Engineer: A helical phenylalanine sits amid this site on the mercuric resistance operon regulatory protein from Pseudomonadota. Our design is a 68-residue minibinder.

Target: MPGRQMRNLTIGKAAQEAGVGVETIRFYERQGLIEQPAKGAGYRTYPPEVVARIRFIRQAQRIGFSLREAQELLALRANPEADCADVRAQAQHKIAEVDEKISELLRVRAALEAVVASCPGHGGLSGCTILEALDEAPREPSTCRCDEPRKRNTP

Starting binder: SSYAEDFARYLGELIEKARKAGDKRTIRRAIEIVEDDVRLRAEFDEPAAKEMVRLGKEALEILRSLLR

Backbone model:
């Protein structure tokens, strides 16, 4: 059973195993996300828990947890009084936040579909009608005349 | 700053490795790495972190252009 044979890693090995650059390990240290180990024999060595911690934080951020939320989850894992219910509650709150963002994105998608459906166009100027609708923020877009000639008053 | 300079060097090396490899899987992997790096640094309100976010976004533009 090799479970207790994991050795401390040089910063280069820790970075490689975590899938980050050495400079990112140093950034984690500066920000207090991991502890900087004491120097032994002239260089620092990192326990394998550092790699696991970095991987956890990156995965949590990919799912949509903030850095603070990811650290709170790590603290729950380390707390012998913590309950799985505490973790579930935090995940449920995150799901609700994600649901709200999905709803907002669906509204944006519907608004864009309406503007696109009213615009037949190809061509350089026809691409600007969507930006014009967004700039003016009208409640209801009326009409896109992408192929109509636009007269300009130029000096 | 030394953090932003080290990060810029790392980004340059990552871009060159992705360009030399040329395959889309390797380029997408590099993009994911830089996205993670930017996401982390965006959590911090300090000049070095803001500069690293800017540098990372520039690197993403370059890497994404390699996928086209």
């Amino acid at each position: 059973m090799p479970g207790r044979q994991m050795r401390n890693l040089t910063i280069g090995k820790a970075a490689q195993e975590a899938g980050v650059g050495v400079e990112t390990i140093r950034f984690y240290e500066r920000q207090g996300l991991i502890e900087q180990p004491a120097k032994g024999a002239g260089y620092r060595t990192y326990p394998p828990e550092v790699v696991a911690r970095i991987r956890f934080i990156r995965q949590a951020q990919r799912i949509g947890f903030s850095l603070r939320e990811a650290q709170e989850l790590l603290a729950l894992r380390a707390n012998p009084e913590a309950d799985c219910a505490d973790v579930r509650a935090q995940a449920q709150h995150k799901i609700a936040e994600v649901d709200e963002k999905i709803s907002e994105l669906l509204r944006v998608r519907a608004a864009l579909e309406a503007v696109v459906a009213s615009c037949p166009g190809h061509g350089g100027l026809s691409g600007c009608t969507i930006l014009e609708a967004l700039d003016e923020a009208p409640r209801e877009p009326s009409t896109c005349r992408c192929d109509e000639p636009r007269k300009r008053n130029t000096p | 700053s030394s953090y932003a300079e080290d990060f810029a060097r790392y980004l340059g090396e990552l871009i060159e490795k992705a360009r030399k490899a040329g395959d889309k899987r390797t380029i997408r992997r590099a993009i994911e790495i830089v996205e993670d790096d930017v996401r982390l640094r965006a959590e911090f309100d300090e000049p070095a972190a803001k500069e690293m976010v800017r540098l990372g976004k520039e690197a993403l533009e370059i890497l994404r252009s390699l996928l086209r």

Analyst: Every structure and effect on binding here is a computational judgment of a predicted interface, not a measurement. Each trial makes a replacement in the incumbent, the best binder so far.

Engineer: F7L replaces Phe7 in helix 1, which rests against target Glu23. Does the binder become less sticky?

Analyst: Yes, it is predicted to be far less sticky. No reliable binding position emerges. Leucine may cover the glutamate's carbon stem less well than a flat ring does.

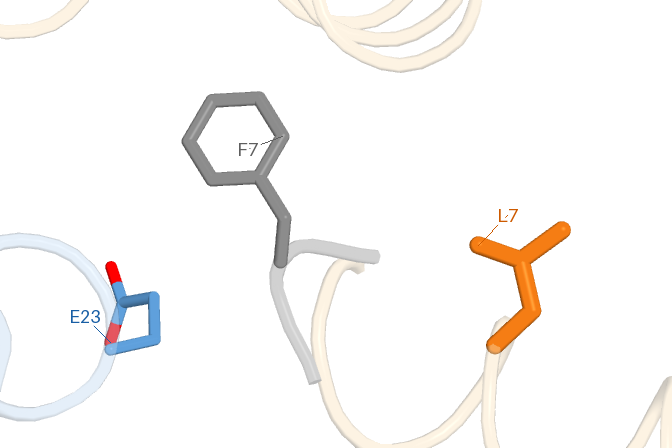
F7L overlaid on the earlier pose beside target Glu23, with the old side chain gray, the new one orange and target residues blue. The close-ups each come from a single predicted structure, whose polar contacts are dashed; the discussion ignores those that don't recur across predictions.

Engineer: Binder loop residue Phe44 touches target Phe27, Gln31 and Leu67. True or false: F44M binds less well than the incumbent.

Analyst: True, predicted binding is far weaker, and the placement is uncertain. Methionine is also hydrophobic, so the ring's shape and rigidity probably matter.

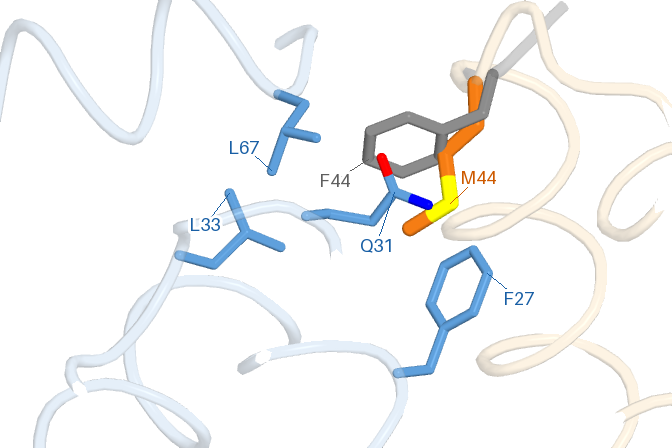
F44M overlaid on the earlier pose, with target Phe27, Gln31, Leu33 and Leu67.

Engineer: Tyr3 in binder helix 1 leans on target Arg30. Does Y3R give the target a stronger partner?

Analyst: No, a far weaker one is predicted, with no dependable docking. A positive charge probably meets repulsion where a ring could lie against the target's arginine.

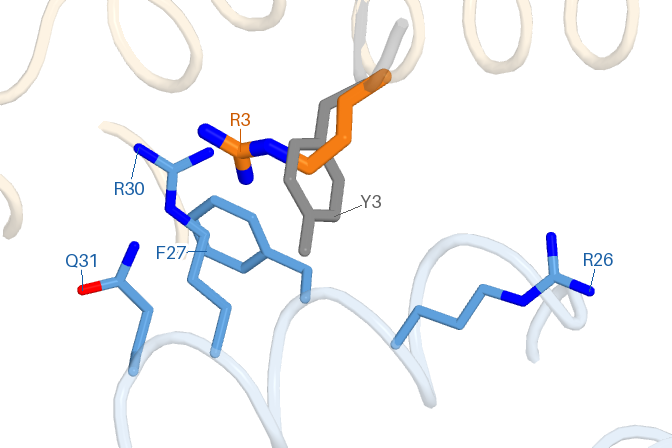
Y3R overlaid on the earlier pose, with target Arg26, Phe27, Arg30 and Gln31.

Engineer: In the same helix, Tyr10 covers target Gly21 and Glu23. Is the binder less sticky with Y10N?

Analyst: Yes, far less in the prediction, and its position is unresolved. Glycine leaves backbone exposed, which small, polar asparagine probably cannot cover as a ring does.

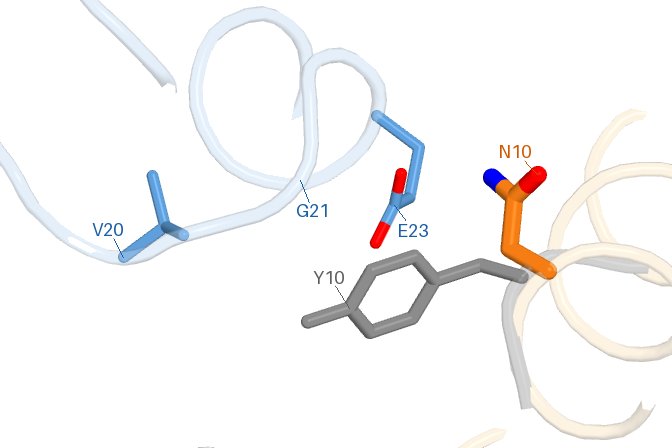
Y10N overlaid on the earlier pose, with target Val20, Gly21 and Glu23.

Engineer: Ala49 in binder helix 3 has no consistent target contact. True or false: A49Y weakens binding.

Analyst: True, computed binding falls sharply, with no trustworthy arrangement. Tyrosine's bulk may crowd the neighboring interface or the binder's own fold.

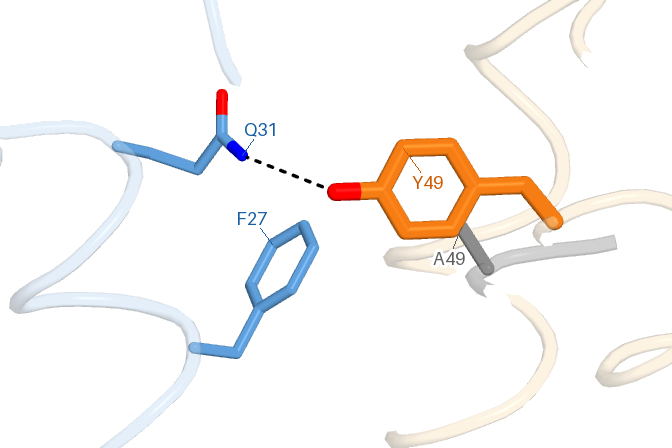
A49Y with target Phe27 and Gln31.

Engineer: Asp36 in binder helix 2 lies against target Arg58 and Arg62, forming salt bridges. Does D36Q make a stronger partner?

Analyst: No, a far weaker one is expected, and it cannot be placed reliably. Glutamine can hydrogen-bond, but these arginines probably need a negative charge.

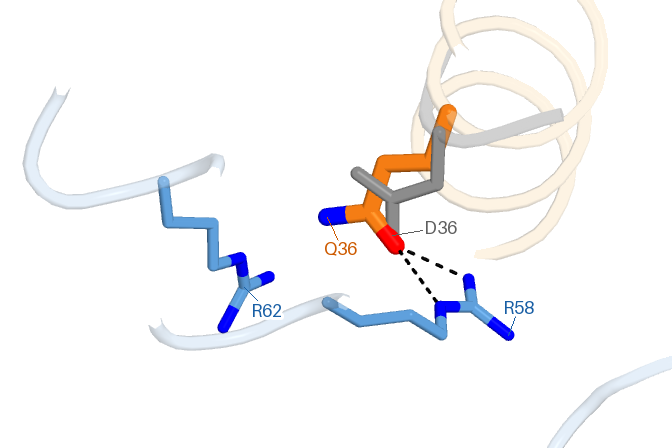
D36Q with target Arg58 and Arg62.

Engineer: Arg25 in binder helix 2 makes no lasting target contact. Is R25A less sticky than the starting design, still our incumbent?

Analyst: No, it is predicted to be stickier and becomes the incumbent. Ala25 makes no lasting contact either, and binder Leu40 loses touch with target Leu67. The contacts don't explain the gain.

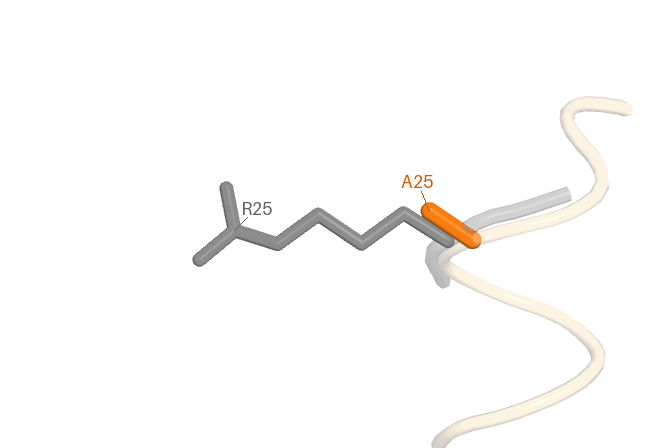
R25A, with no target residue close enough to draw.

Engineer: Arg41 in binder helix 2 hydrogen-bonds to target Thr24 and rests on Phe27. True or false: R41G binds less well.

Analyst: True, far less well as modelled, with no clear binding position. Glycine removes the side chain, probably leaving a gap and loosening the helix.

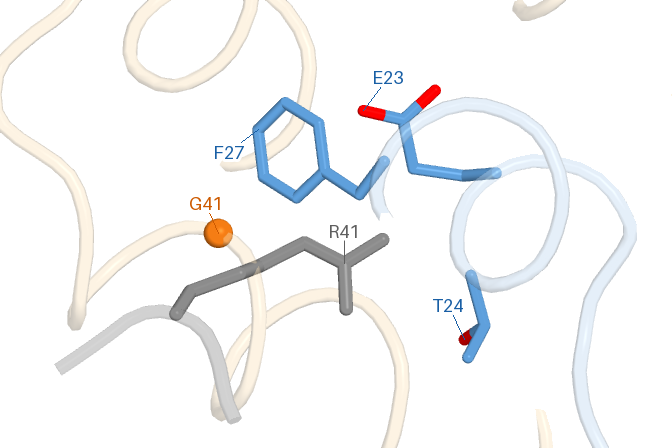
R41G with target Glu23, Thr24 and Phe27.

Engineer: Ile33, also in binder helix 2, has no regular target contact. Does I33M give the target a stronger partner?

Analyst: Yes, a stronger one is predicted, and the replacement carries forward. Met33 just grazes target Gly19. Its longer reach may help, though so faint a contact is thin evidence.

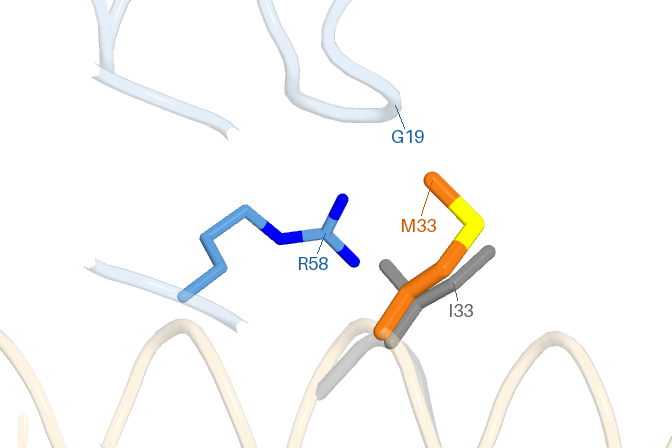
I33M with target Gly19 and Arg58.

Engineer: R41Y replaces the binder arginine that meets target Thr24 and Phe27. Does the binder become less sticky?

Analyst: No, it is computed to be stickier and becomes the incumbent. Tyr41 keeps the hydrogen bond to target Thr24 and lies against both Thr24 and Phe27, suggesting that a ring fits better.

Elsewhere, binder Tyr3 gains contact with target Phe27 and a hydrogen bond to Arg30, and binder Asp6 meets target Glu23. Binder Tyr10, Asp36 and Leu40 lose their packing against target Glu23, Arg62 and Phe27, respectively.

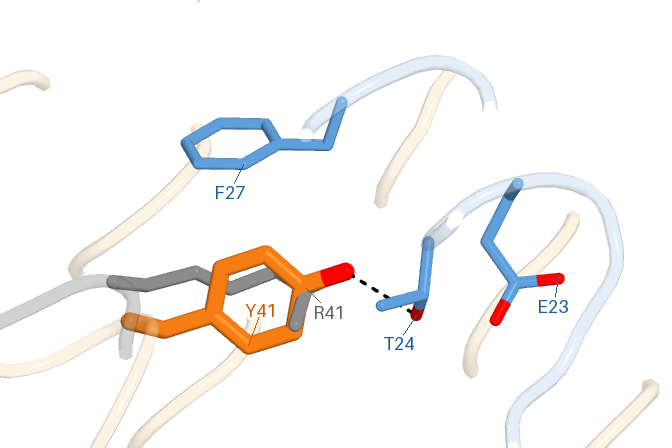
R41Y with target Glu23, Thr24 and Phe27.

Engineer: Asp37 in the incumbent's helix 2 forms a salt bridge with target Arg58. True or false: D37W weakens binding.

Analyst: True, the predicted loss is large, and docking becomes uncertain. Tryptophan removes the charge and may be too bulky here.

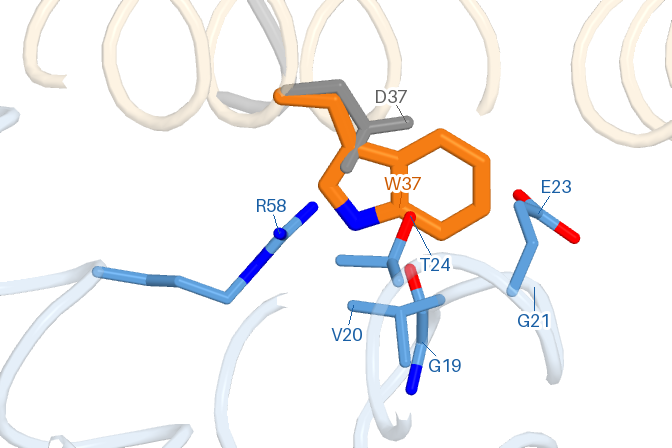
D37W overlaid on the earlier pose, with target residues including Val20, Thr24 and Arg58.

Engineer: F44G removes the binder's loop ring that meets target Phe27, Gln31 and Leu67. Is this a stronger partner?

Analyst: No, a weaker one is predicted. Gly44 only brushes target Phe27, which loses binder Tyr3 and Met52 but regains binder Leu40. Binder Tyr10 adds a hydrogen bond to the backbone of target Gly19. These gains apparently cannot offset the missing ring.

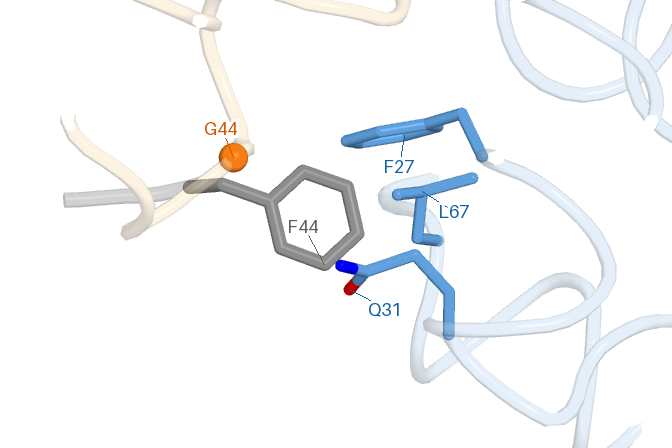
F44G with target Phe27, Gln31 and Leu67.

Engineer: Binder Met33 now rests on target Gly19 and makes a backbone hydrogen bond to Arg58. Is M33K less sticky?

Analyst: No, predicted stickiness is about equal, so Met33 stays. Lys33 keeps the hydrogen bond but loses target Gly19, suggesting that this contact contributes little.

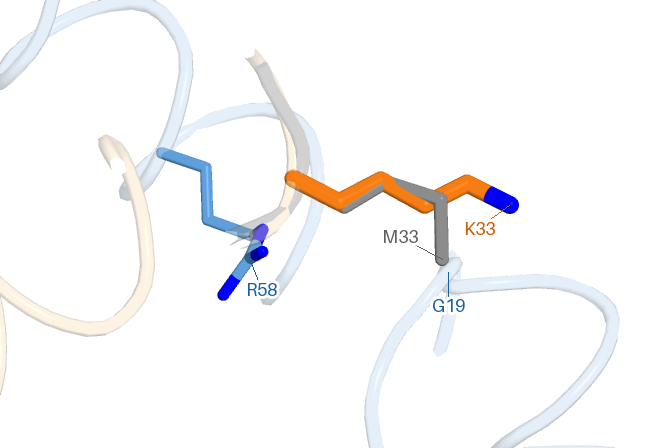
M33K with target Gly19 and Arg58.

Engineer: D37L replaces the binder aspartate paired with target Arg58. True or false: it binds less well than the incumbent.

Analyst: True, modelled binding is far weaker, with no reliable placement. Leucine is much smaller than tryptophan, so losing the charge is the likelier shared cause.

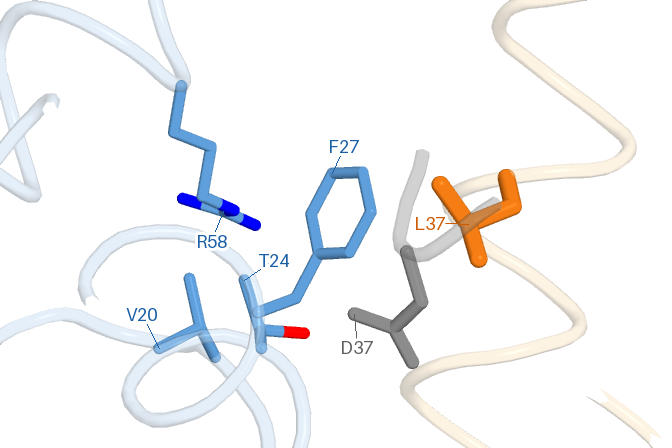
D37L with target Val20, Thr24, Phe27 and Arg58.

Engineer: F44P puts proline where the binder's loop meets target Phe27, Gln31 and Leu67. Does the target get a stronger partner?

Analyst: No, a far weaker one is expected. Pro44 retains only target Phe27, which binder Leu40 also regains. Target Arg58 loses its hydrogen bond with binder Met33 and its salt bridge with binder Asp36, while binder Arg39 loses its backbone hydrogen bond to target Gln61. Besides covering less surface, proline may bend the loop and displace helix 2.

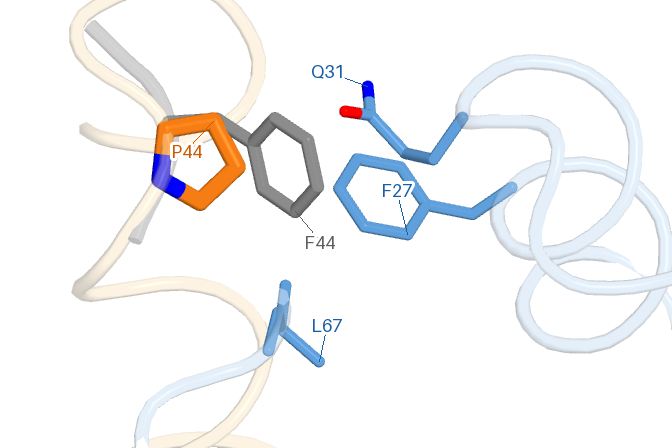
F44P with target Phe27, Gln31 and Leu67.

Engineer: Binder Tyr41 lies on target Thr24 and Phe27, hydrogen-bonding to the threonine. Does Y41F make the binder less sticky?

Analyst: No, it is predicted to be about equally sticky, and Tyr41 stays. Phe41 keeps the packing without the hydrogen bond, and binder Arg39 loses its backbone bond to target Gln61. The ring seems to matter more than the hydroxyl.

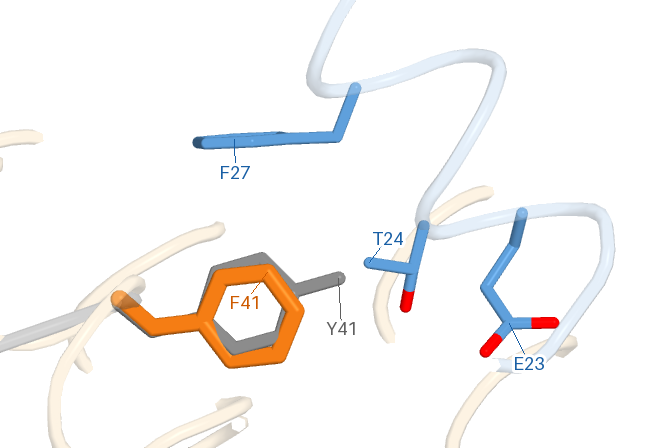
Y41F with target Glu23, Thr24 and Phe27.

Engineer: Leu40 in binder helix 2 sits against target Tyr28. True or false: L40S binds less well.

Analyst: True, predicted binding drops steeply, and no convincing complex forms. Small, polar serine probably leaves a hydrophobic patch uncovered.

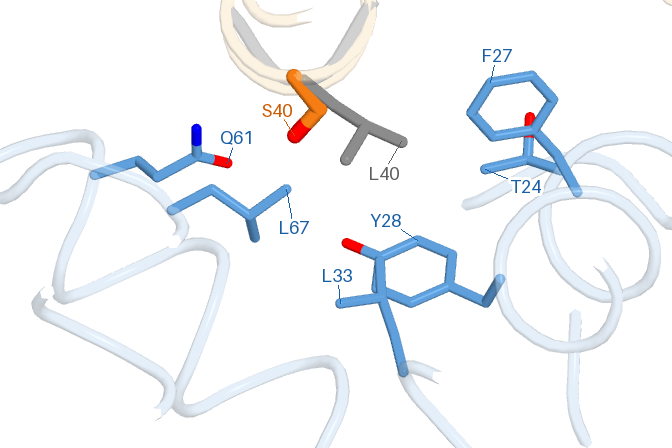
L40S overlaid on the earlier pose, with target residues including Phe27, Tyr28 and Leu67.

Engineer: Which design is best overall?

Analyst: The one carrying R25A, I33M and R41Y. It is predicted to bind far better than the start, and its interface is modelled with confidence.

Final binder: SSYAEDFARYLGELIEKARKAGDKATIRRAIEMVEDDVRLYAEFDEPAAKEMVRLGKEALEILRSLLR

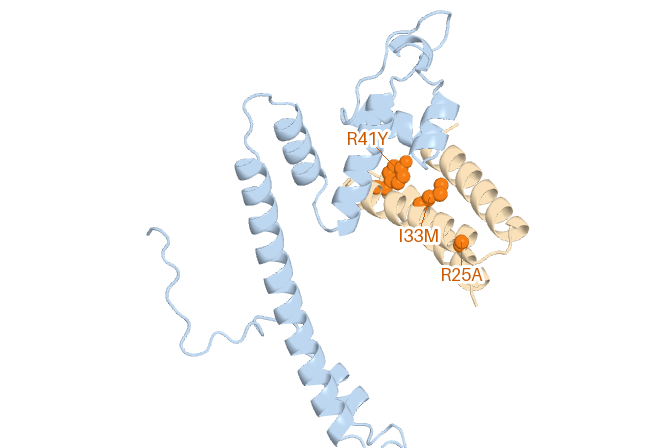
The final complex, with the target pale blue, the binder pale orange and side chains that differ from the start as orange spheres.

Engineer: What does this target want from a binder?

Analyst: The predictions favor aromatic rings around target Phe27, supplied by binder Tyr3, Phe44 and either tyrosine or phenylalanine at position 41. They favor binder Phe7 and Tyr10 over the target stretch from Val20 to Glu23, and hydrophobic binder Leu40 against target Tyr28. They also favor negative charge from binder Asp36 and Asp37 facing target Arg58, with the former reaching target Arg62 too.

In the binder, alanine is preferred to arginine at 25, and long, unbranched methionine or lysine suits 33. The predictions argue against removing the interface rings, neutralizing either aspartate, or putting a small polar residue at 40, glycine at 41 or a bulky ring at 49.